# Redesigning a minibinder against a DUF1934 protein

The binder covered a surface made mostly of β-strands on a DUF1934 domain-containing protein from Fructilactobacillus lindneri. Aromatic and aliphatic side chains formed hydrophobic patches there, interspersed with glutamates and other polar groups. The 63-residue minibinder met this surface with three strands, connecting loops and part of a helix.

Target sequence: MALKLNHKITGLRRQEMDKKKRGQKISVVIDTQITQEQQSEKHHFAETGQLINIKENWYIRFVEHSETGEVPVTFRVDDSHEVRLTRKAESQLNLLFKQDEKTDNYYVTPYGTMNITVFASKVDAMIDVKNTSGQIEVSYQIITDGETVGNYQIKLHFNA

Starting binder: MLNLKEGFNFLVLIPPLPGAKENIIYIYFKYKDKHKFITIKDGKLTKEELEKLAEEFIKEVEQ

Predicted complex (target, then binder):
Amino acid sequence: MALKLNHKITGLRRQEMDKKKRGQKISVVIDTQITQEQQSEKHHFAETGQLINIKENWYIRFVEHSETGEVPVTFRVDDSHEVRLTRKAESQLNLLFKQDEKTDNYYVTPYGTMNITVFASKVDAMIDVKNTSGQIEVSYQIITDGETVGNYQIKLHFNA
Amino acid sequence: MLNLKEGFNFLVLIPPLPGAKENIIYIYFKYKDKHKFITIKDGKLTKEELEKLAEEFIKEVEQ
């Protein structure tokens, strides 16, 4: 009995270490919309990903698979329900969304680092840790030099 | 490099959100009280091409 208990304990430690290294596996469904000048585009996709908790922050992490390659994406939700989007393509996108606030962000591109202001009119995030499920909805504008250059919406849903 | 003229500003966006599966590049130019929005759908834009587009826009505004 002691040997089976020791094996069982070892199994639990390995399972806990695996969760800390890679997080819990999730299915992520994303719907996005872009409205810029005379154009409106919608995108829908699904990926497998990870739900990771570090201190007060929750991370939804997945990799987009496209014809141009793999693009790591992370959504961070903090304890104030502010959301940060990081997308690492050829450009480096890092946007902070605060409900009804403007944030100043740097957007690194092959053509230079751009200073952009983001105004988020909607920042809704809900994570159900017990069920490993949740959703994020963000509506925002990108503003440069006092001009609104686009309107964006992101809807993300995930579950185990 | 793209400080072509005092009062000229630009922004280049490579889809600023998840799910953009095409190589689309959005270009915004502003000079004086005019602006121009250009979409490149093949996903390839050199710095030289960007500068040429910017110079063309500046000429249009100055006319």

The structures were computed and every binding outcome was inferred from them, with nothing measured.

The binder's first strand lay against target Y107, M114 and I116. The following loop placed L17 and P18 among target T32, I34, F45 and I154, and the second strand reached toward target T144 and E147. Each variant was built on the current lead, initially the starting binder, and compared with it.

## I14→Q and Y26→R

With I14→Q and Y26→R together, predicted binding was essentially unchanged, and the starting binder remained the lead. Binder Q14 kept the loop's backbone hydrogen bond to target Y107 and added hydrogen bonds to target E90 and S91. On the second strand, R26 traded the tyrosine's hydrogen bond to target E41 for a salt bridge with target E37. Binder Y28 and F37 lost some packing, which may have offset the polar gains.

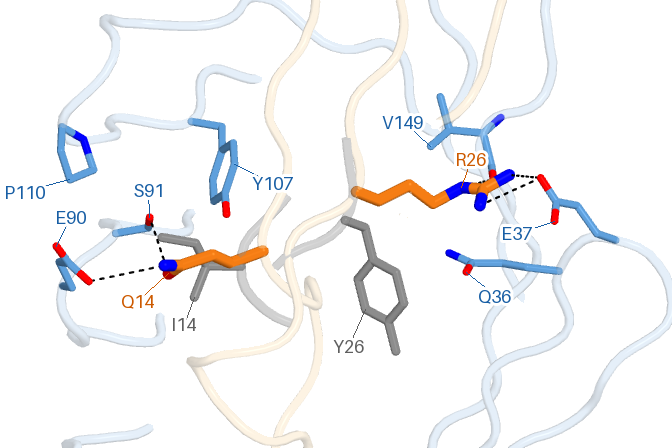
I14→Q and Y26→R with target Q36, E37, E90, S91 and Y107; old side chains are gray, new ones orange and target residues blue. These views use one predicted model apiece and draw its polar contacts as dashes; the text counts only contacts that most of the models share.

## L13→A and I25→V

The variant carrying L13→A and I25→V came out behind in the prediction. Binder A13 still rested against target Y107, and V25 only grazed target Y111, as the isoleucine had. Both changes trimmed hydrophobic strand residues, so looser packing was plausible, but the contacts showed no clear cause.

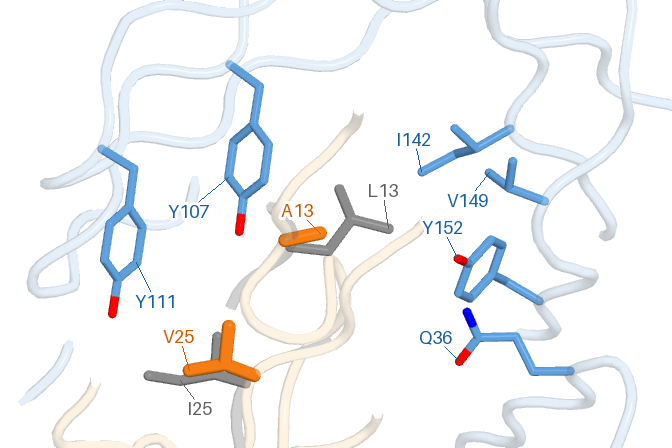
L13→A and I25→V with target Y107, Y111, I142 and Y152.

## Y28→I and L45→R

Combining Y28→I and L45→R reduced predicted binding. The binder's Y28 ring had spanned target T144, E147 and V149, whereas isoleucine reached only V149. Binder R45 kept its loop's backbone hydrogen bond to target Y111 but lost the leucine's packing against it. Binder G19 and K30 also lost hydrogen bonds. Despite a new salt bridge from binder K44 to target E90, either change could have been costly.

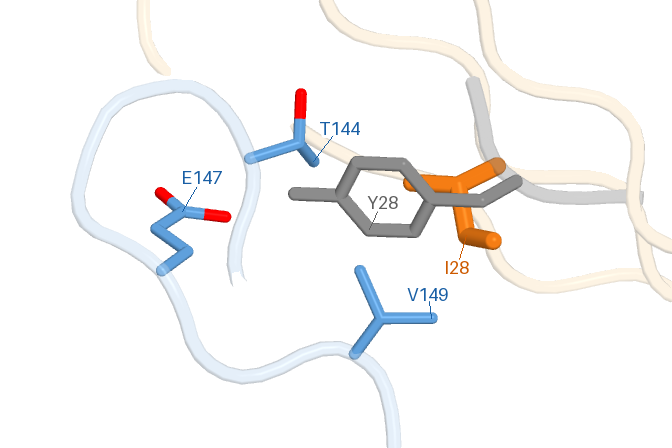
Y28→I with target T144, E147 and V149.

## F10→Y

F10→Y made no appreciable difference to predicted binding and was not kept. The ring on the binder's first strand still lay against target M114, while tyrosine added a hydrogen bond to the backbone of target Y111. Such a bond may do little more than replace one with water.

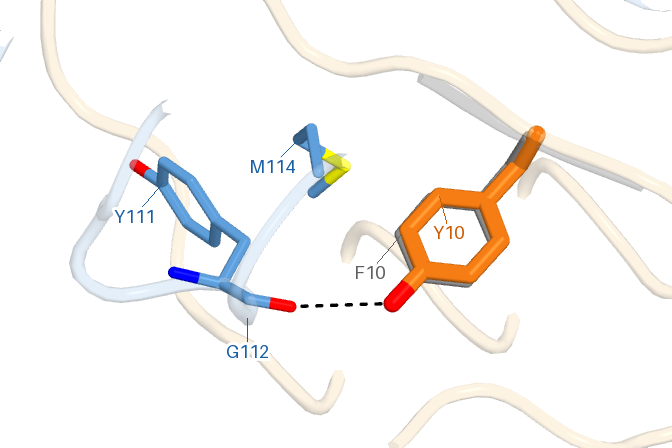
F10→Y with target Y111, G112 and M114.

## L50→F

L50→F was predicted to destabilize the complex. Both side chains reached from the binder's helix to target Y111. With phenylalanine, binder I14 gained contacts with target S91 and Y111, while binder P16 left target L93 and I142. The bulkier ring may have shifted how the binder sat, although these contacts did not establish the cause.

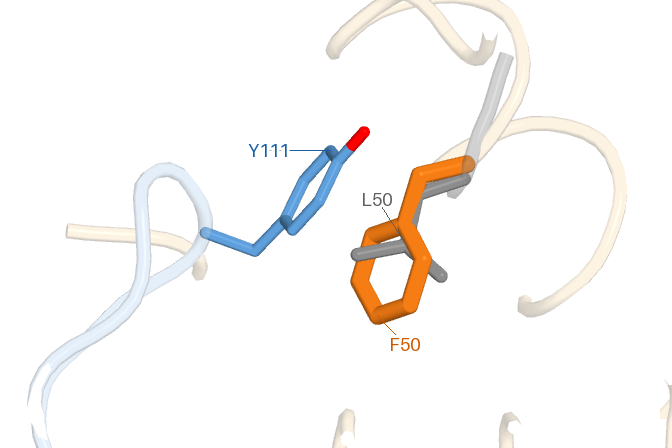
L50→F with target Y111.

## L17→I

L17→I left predicted binding about where it was, so leucine stayed. Either isomer in the binder's loop nestled against target T32, I34, Y152 and I154, suggesting that this hydrophobic patch tolerated both shapes. Binder Y28 and K30 lost contacts with target E147 and D145, respectively, at no evident cost.

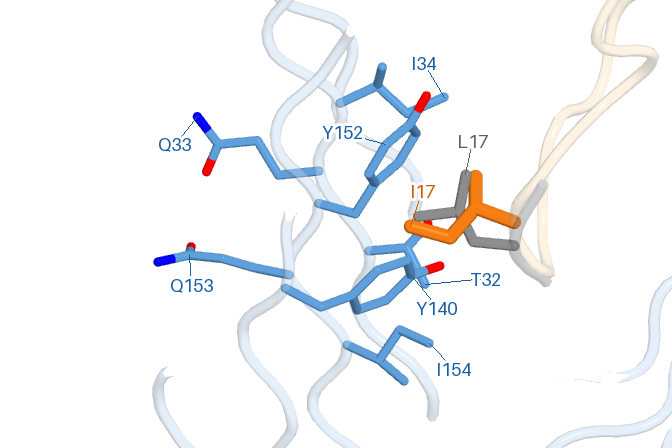
L17→I with target T32, I34, Y152 and I154.

## P15→A

The P15→A variant was predicted to bind better and became the current lead. Binder P15 had only brushed target R87, but alanine made a backbone hydrogen bond to it. Proline restricts the backbone and has no amide hydrogen, so replacing it probably let the loop settle differently. Consistent with that, binder P16 left target L93, Y140 and I142 for I34. Binder Y26 also reached target I34, and Y28 gained a hydrogen bond to target E147.

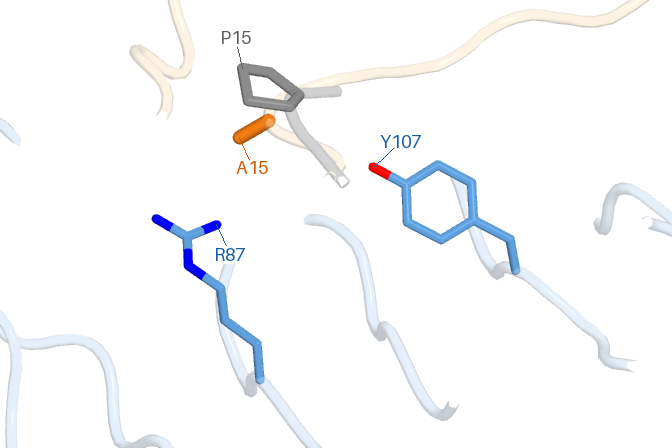
P15→A with target R87 and Y107.

## G19→D

G19→D was computed to be unfavorable. Glycine in the binder's loop had made backbone hydrogen bonds to target H43 and E64; aspartate lost both and merely rested against H43. A carboxylate near E64 could have been repelled, and the loop may have needed glycine's conformational freedom. Binder P18 also lost packing against target T32.

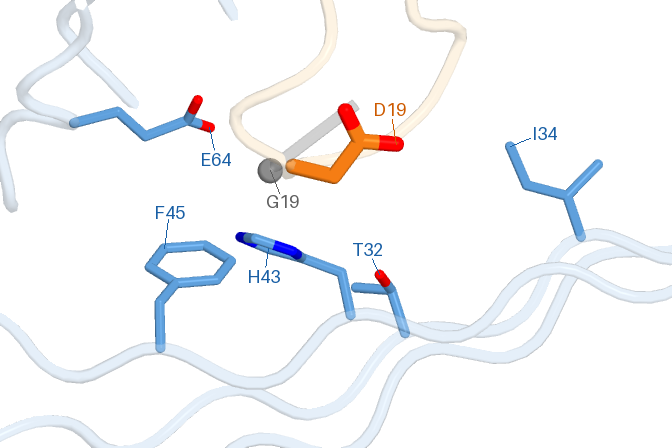
G19→D with target T32, H43, F45 and E64.

## I14→E and H35→K

Together, I14→E and H35→K lowered predicted binding. Binder E14 kept the backbone bond to target Y107 and gained a hydrogen bond to target S91, but it gave up packing on target P110 and Y111 and brought negative charge close to target E90. On the third strand, binder K35 formed a salt bridge with target E147, which histidine had hardly reached. Repulsion and lost packing may have outweighed that gain, though the changes were not separated.

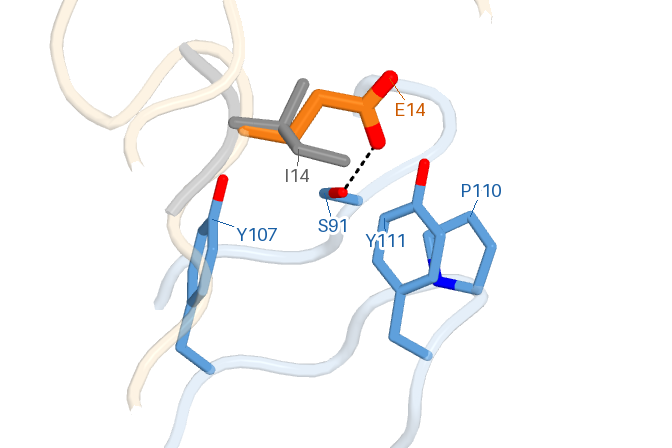
I14→E with target S91, Y107, P110 and Y111.

## L11→K and A15→W

The variant with L11→K and A15→W came out far behind in the prediction. Binder K11 still touched target M114 and T144 and hydrogen-bonded to the backbone of target N115, but lost the leucine's contact with target I116. Binder W15 lay against target I34, E41 and H43, without the backbone bond to R87. A charge on a hydrophobic patch and a bulky ring in the loop could each have contributed.

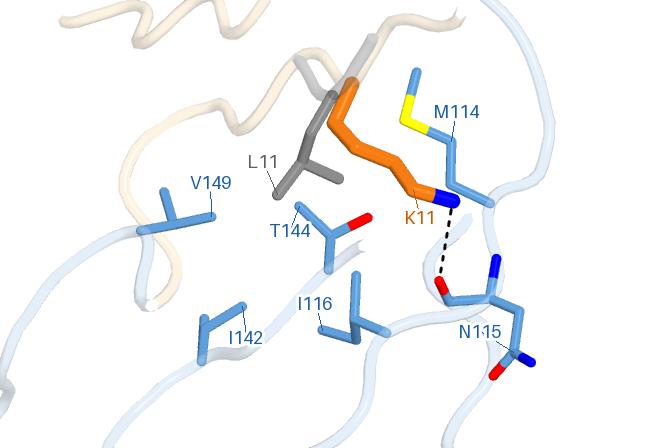
L11→K with target M114, N115, I116 and T144.

## L17→I with A15 present

Made on the lead containing A15, L17→I again had a neutral effect on predicted binding and was not kept. Binder I17 added target I154 to the leucine's contacts with T32, I34 and Y152. Meanwhile, binder P18 left target F75, and Y28 lost its hydrogen bond to target E147.

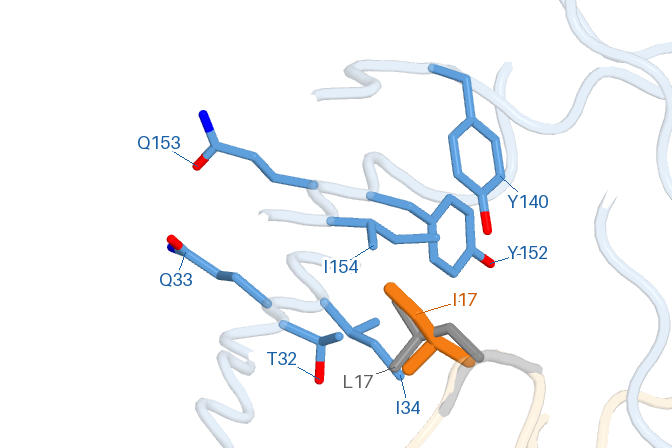
L17→I with target T32, I34, Y152 and I154.

## L11→R

L11→R was predicted to bind worse. Like lysine, arginine on the binder's first strand retained target M114 and T144, bonded to the N115 backbone and lost I116. With no accompanying change, this variant supported the inference that the patch preferred a hydrophobic side chain to a positively charged one.

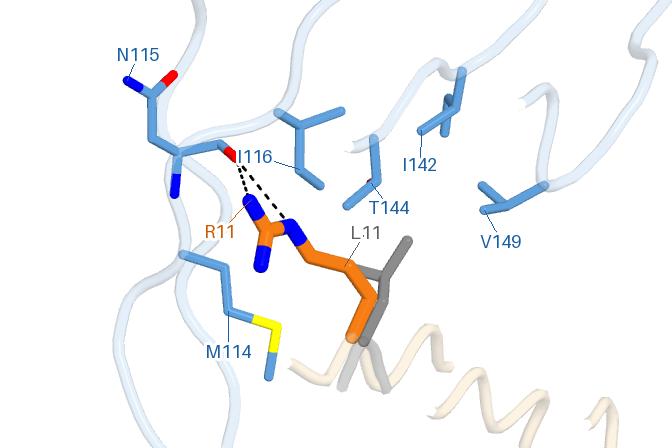
L11→R with target M114, N115, I116 and T144.

## Y28→F

Y28→F improved predicted binding and joined A15 in the current lead. Binder F28 preserved the ring's packing across target T144, E147 and V149 while giving up the hydrogen bond to E147. Binder K30 gained packing against target D145. The ring, rather than its hydroxyl, appeared to matter here, in keeping with the contacts lost by isoleucine. Removing the hydroxyl may have spared the cost of stripping water from it.

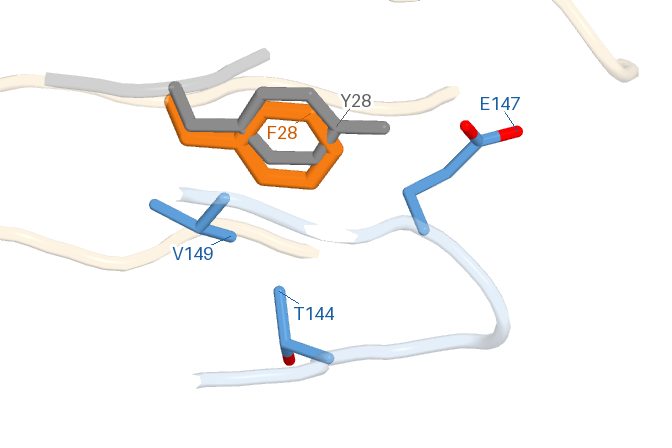
Y28→F with target T144, E147 and V149.

## I14→V and A15→S

Pairing I14→V with A15→S was unfavorable in the calculation. Binder V14 retained its contacts with target Y107 and Y111, and S15 kept the backbone bond to target R87, so the local contacts did not explain the result. Farther away, binder L11 left target V149 and G19 lost its bond to target H43, perhaps reflecting a shift of the strand and loop.

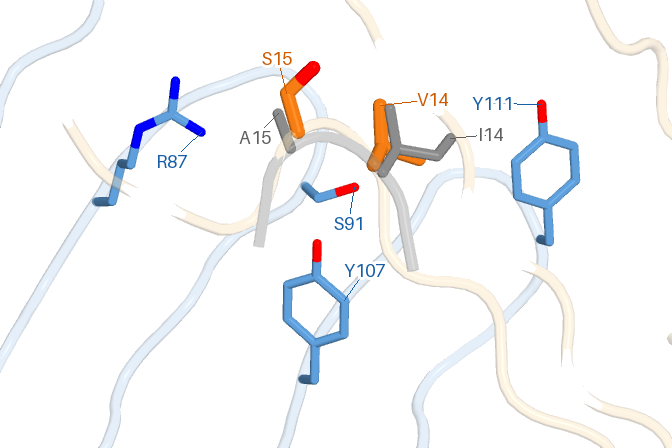
I14→V and A15→S with target R87, S91, Y107 and Y111.

## L17→I and E22→P

L17→I and E22→P together were predicted to stabilize the complex, and both entered the current lead. Binder I17 touched the same target residues as leucine, while P22 replaced the glutamate's hydrogen bond to target T68 with packing against it. Proline may have stiffened the loop, and it removed a negative charge near an acidic surface. The earlier neutral results for L17→I pointed toward E22→P as the source of the gain, but it was never tried alone.

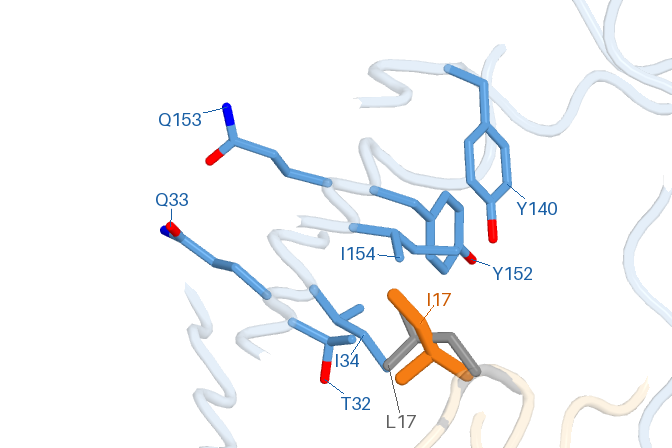
L17→I with target T32, I34, Y152 and I154.

## G19→Y

G19→Y came out behind the current lead in the prediction. Binder Y19 kept the backbone bonds to target H43 and E64, packed broadly against residues including target I30, F45 and F62, and hydrogen-bonded to target E47. However, binder P18 lost target F45 and R87, and A20 lost its backbone bond to R87. Both replacements for glycine thus disturbed P18, suggesting that the loop had trouble accommodating a side chain here.

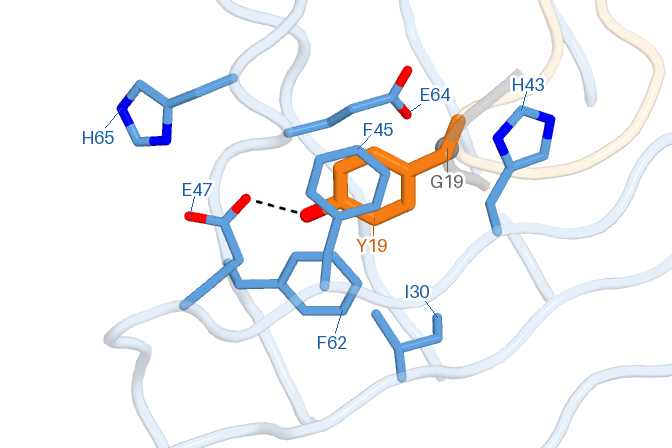
G19→Y with target I30, H43, F45, E47, F62 and E64.

## A20→S

Predicted binding held steady with A20→S, and alanine was retained. Serine preserved the binder loop's backbone bond to target R87 and added a hydrogen bond to target E41. As with F10→Y, an extra polar contact brought no clear benefit.

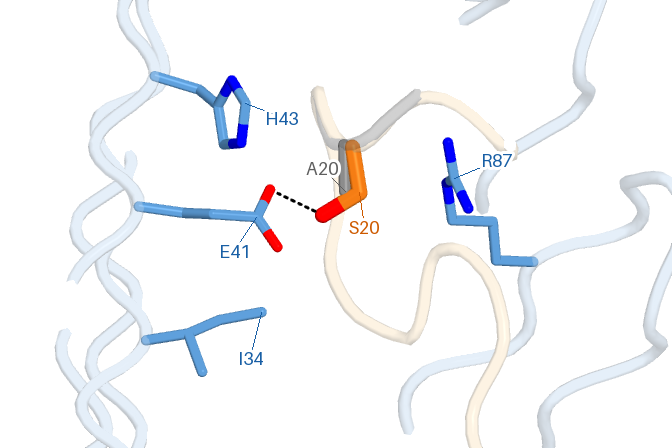
A20→S with target E41, H43 and R87.

## What this target wants from a binder

The best design carried P15→A, L17→I, E22→P and Y28→F. It came out far ahead of the starting binder in the prediction, with a confidently modelled interface.

Final binder: MLNLKEGFNFLVLIAPIPGAKPNIIYIFFKYKDKHKFITIKDGKLTKEELEKLAEEFIKEVEQ

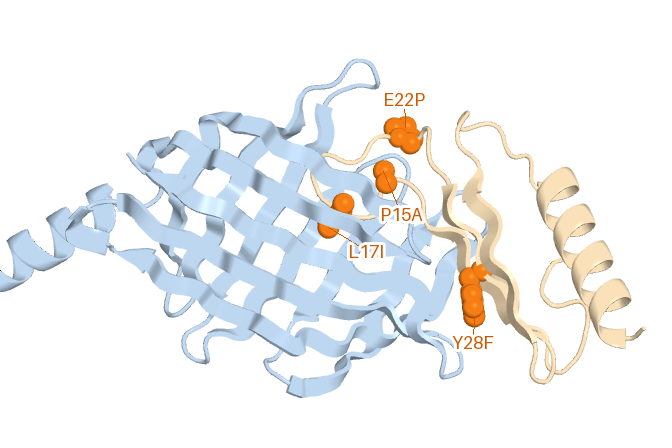
The final complex, with the target pale blue, the binder pale orange and side chains that differ from the start as orange spheres.

The predictions favored hydrophobic packing along the binder's strands: leucine at 11 against target M114 and I116, and phenylalanine at 28 across target T144, E147 and V149. Binder position 10 accepted either phenylalanine or tyrosine. Around target Y111, the favored design retained I14, L45 and L50.

In the binder's long loop, the predictions favored alanine at 15, leucine or isoleucine at 17 beside P18, glycine at 19 and probably proline at 22. This arrangement covered the target's T32, I34 and F45 patch and supported backbone hydrogen bonds to target T32, H43, E64, R87 and Y107.

The changes to avoid, as computed, were positive charge at binder position 11, aspartate or tyrosine at 19 and phenylalanine at 50. Glutamate at 14, tryptophan at 15 and smaller side chains at 13 or 28 were also suspect, though tried only in pairs. Extra hydrogen bonds or salt bridges did not reliably help, and the predictions favored preserving the packing and backbone fit of the loop.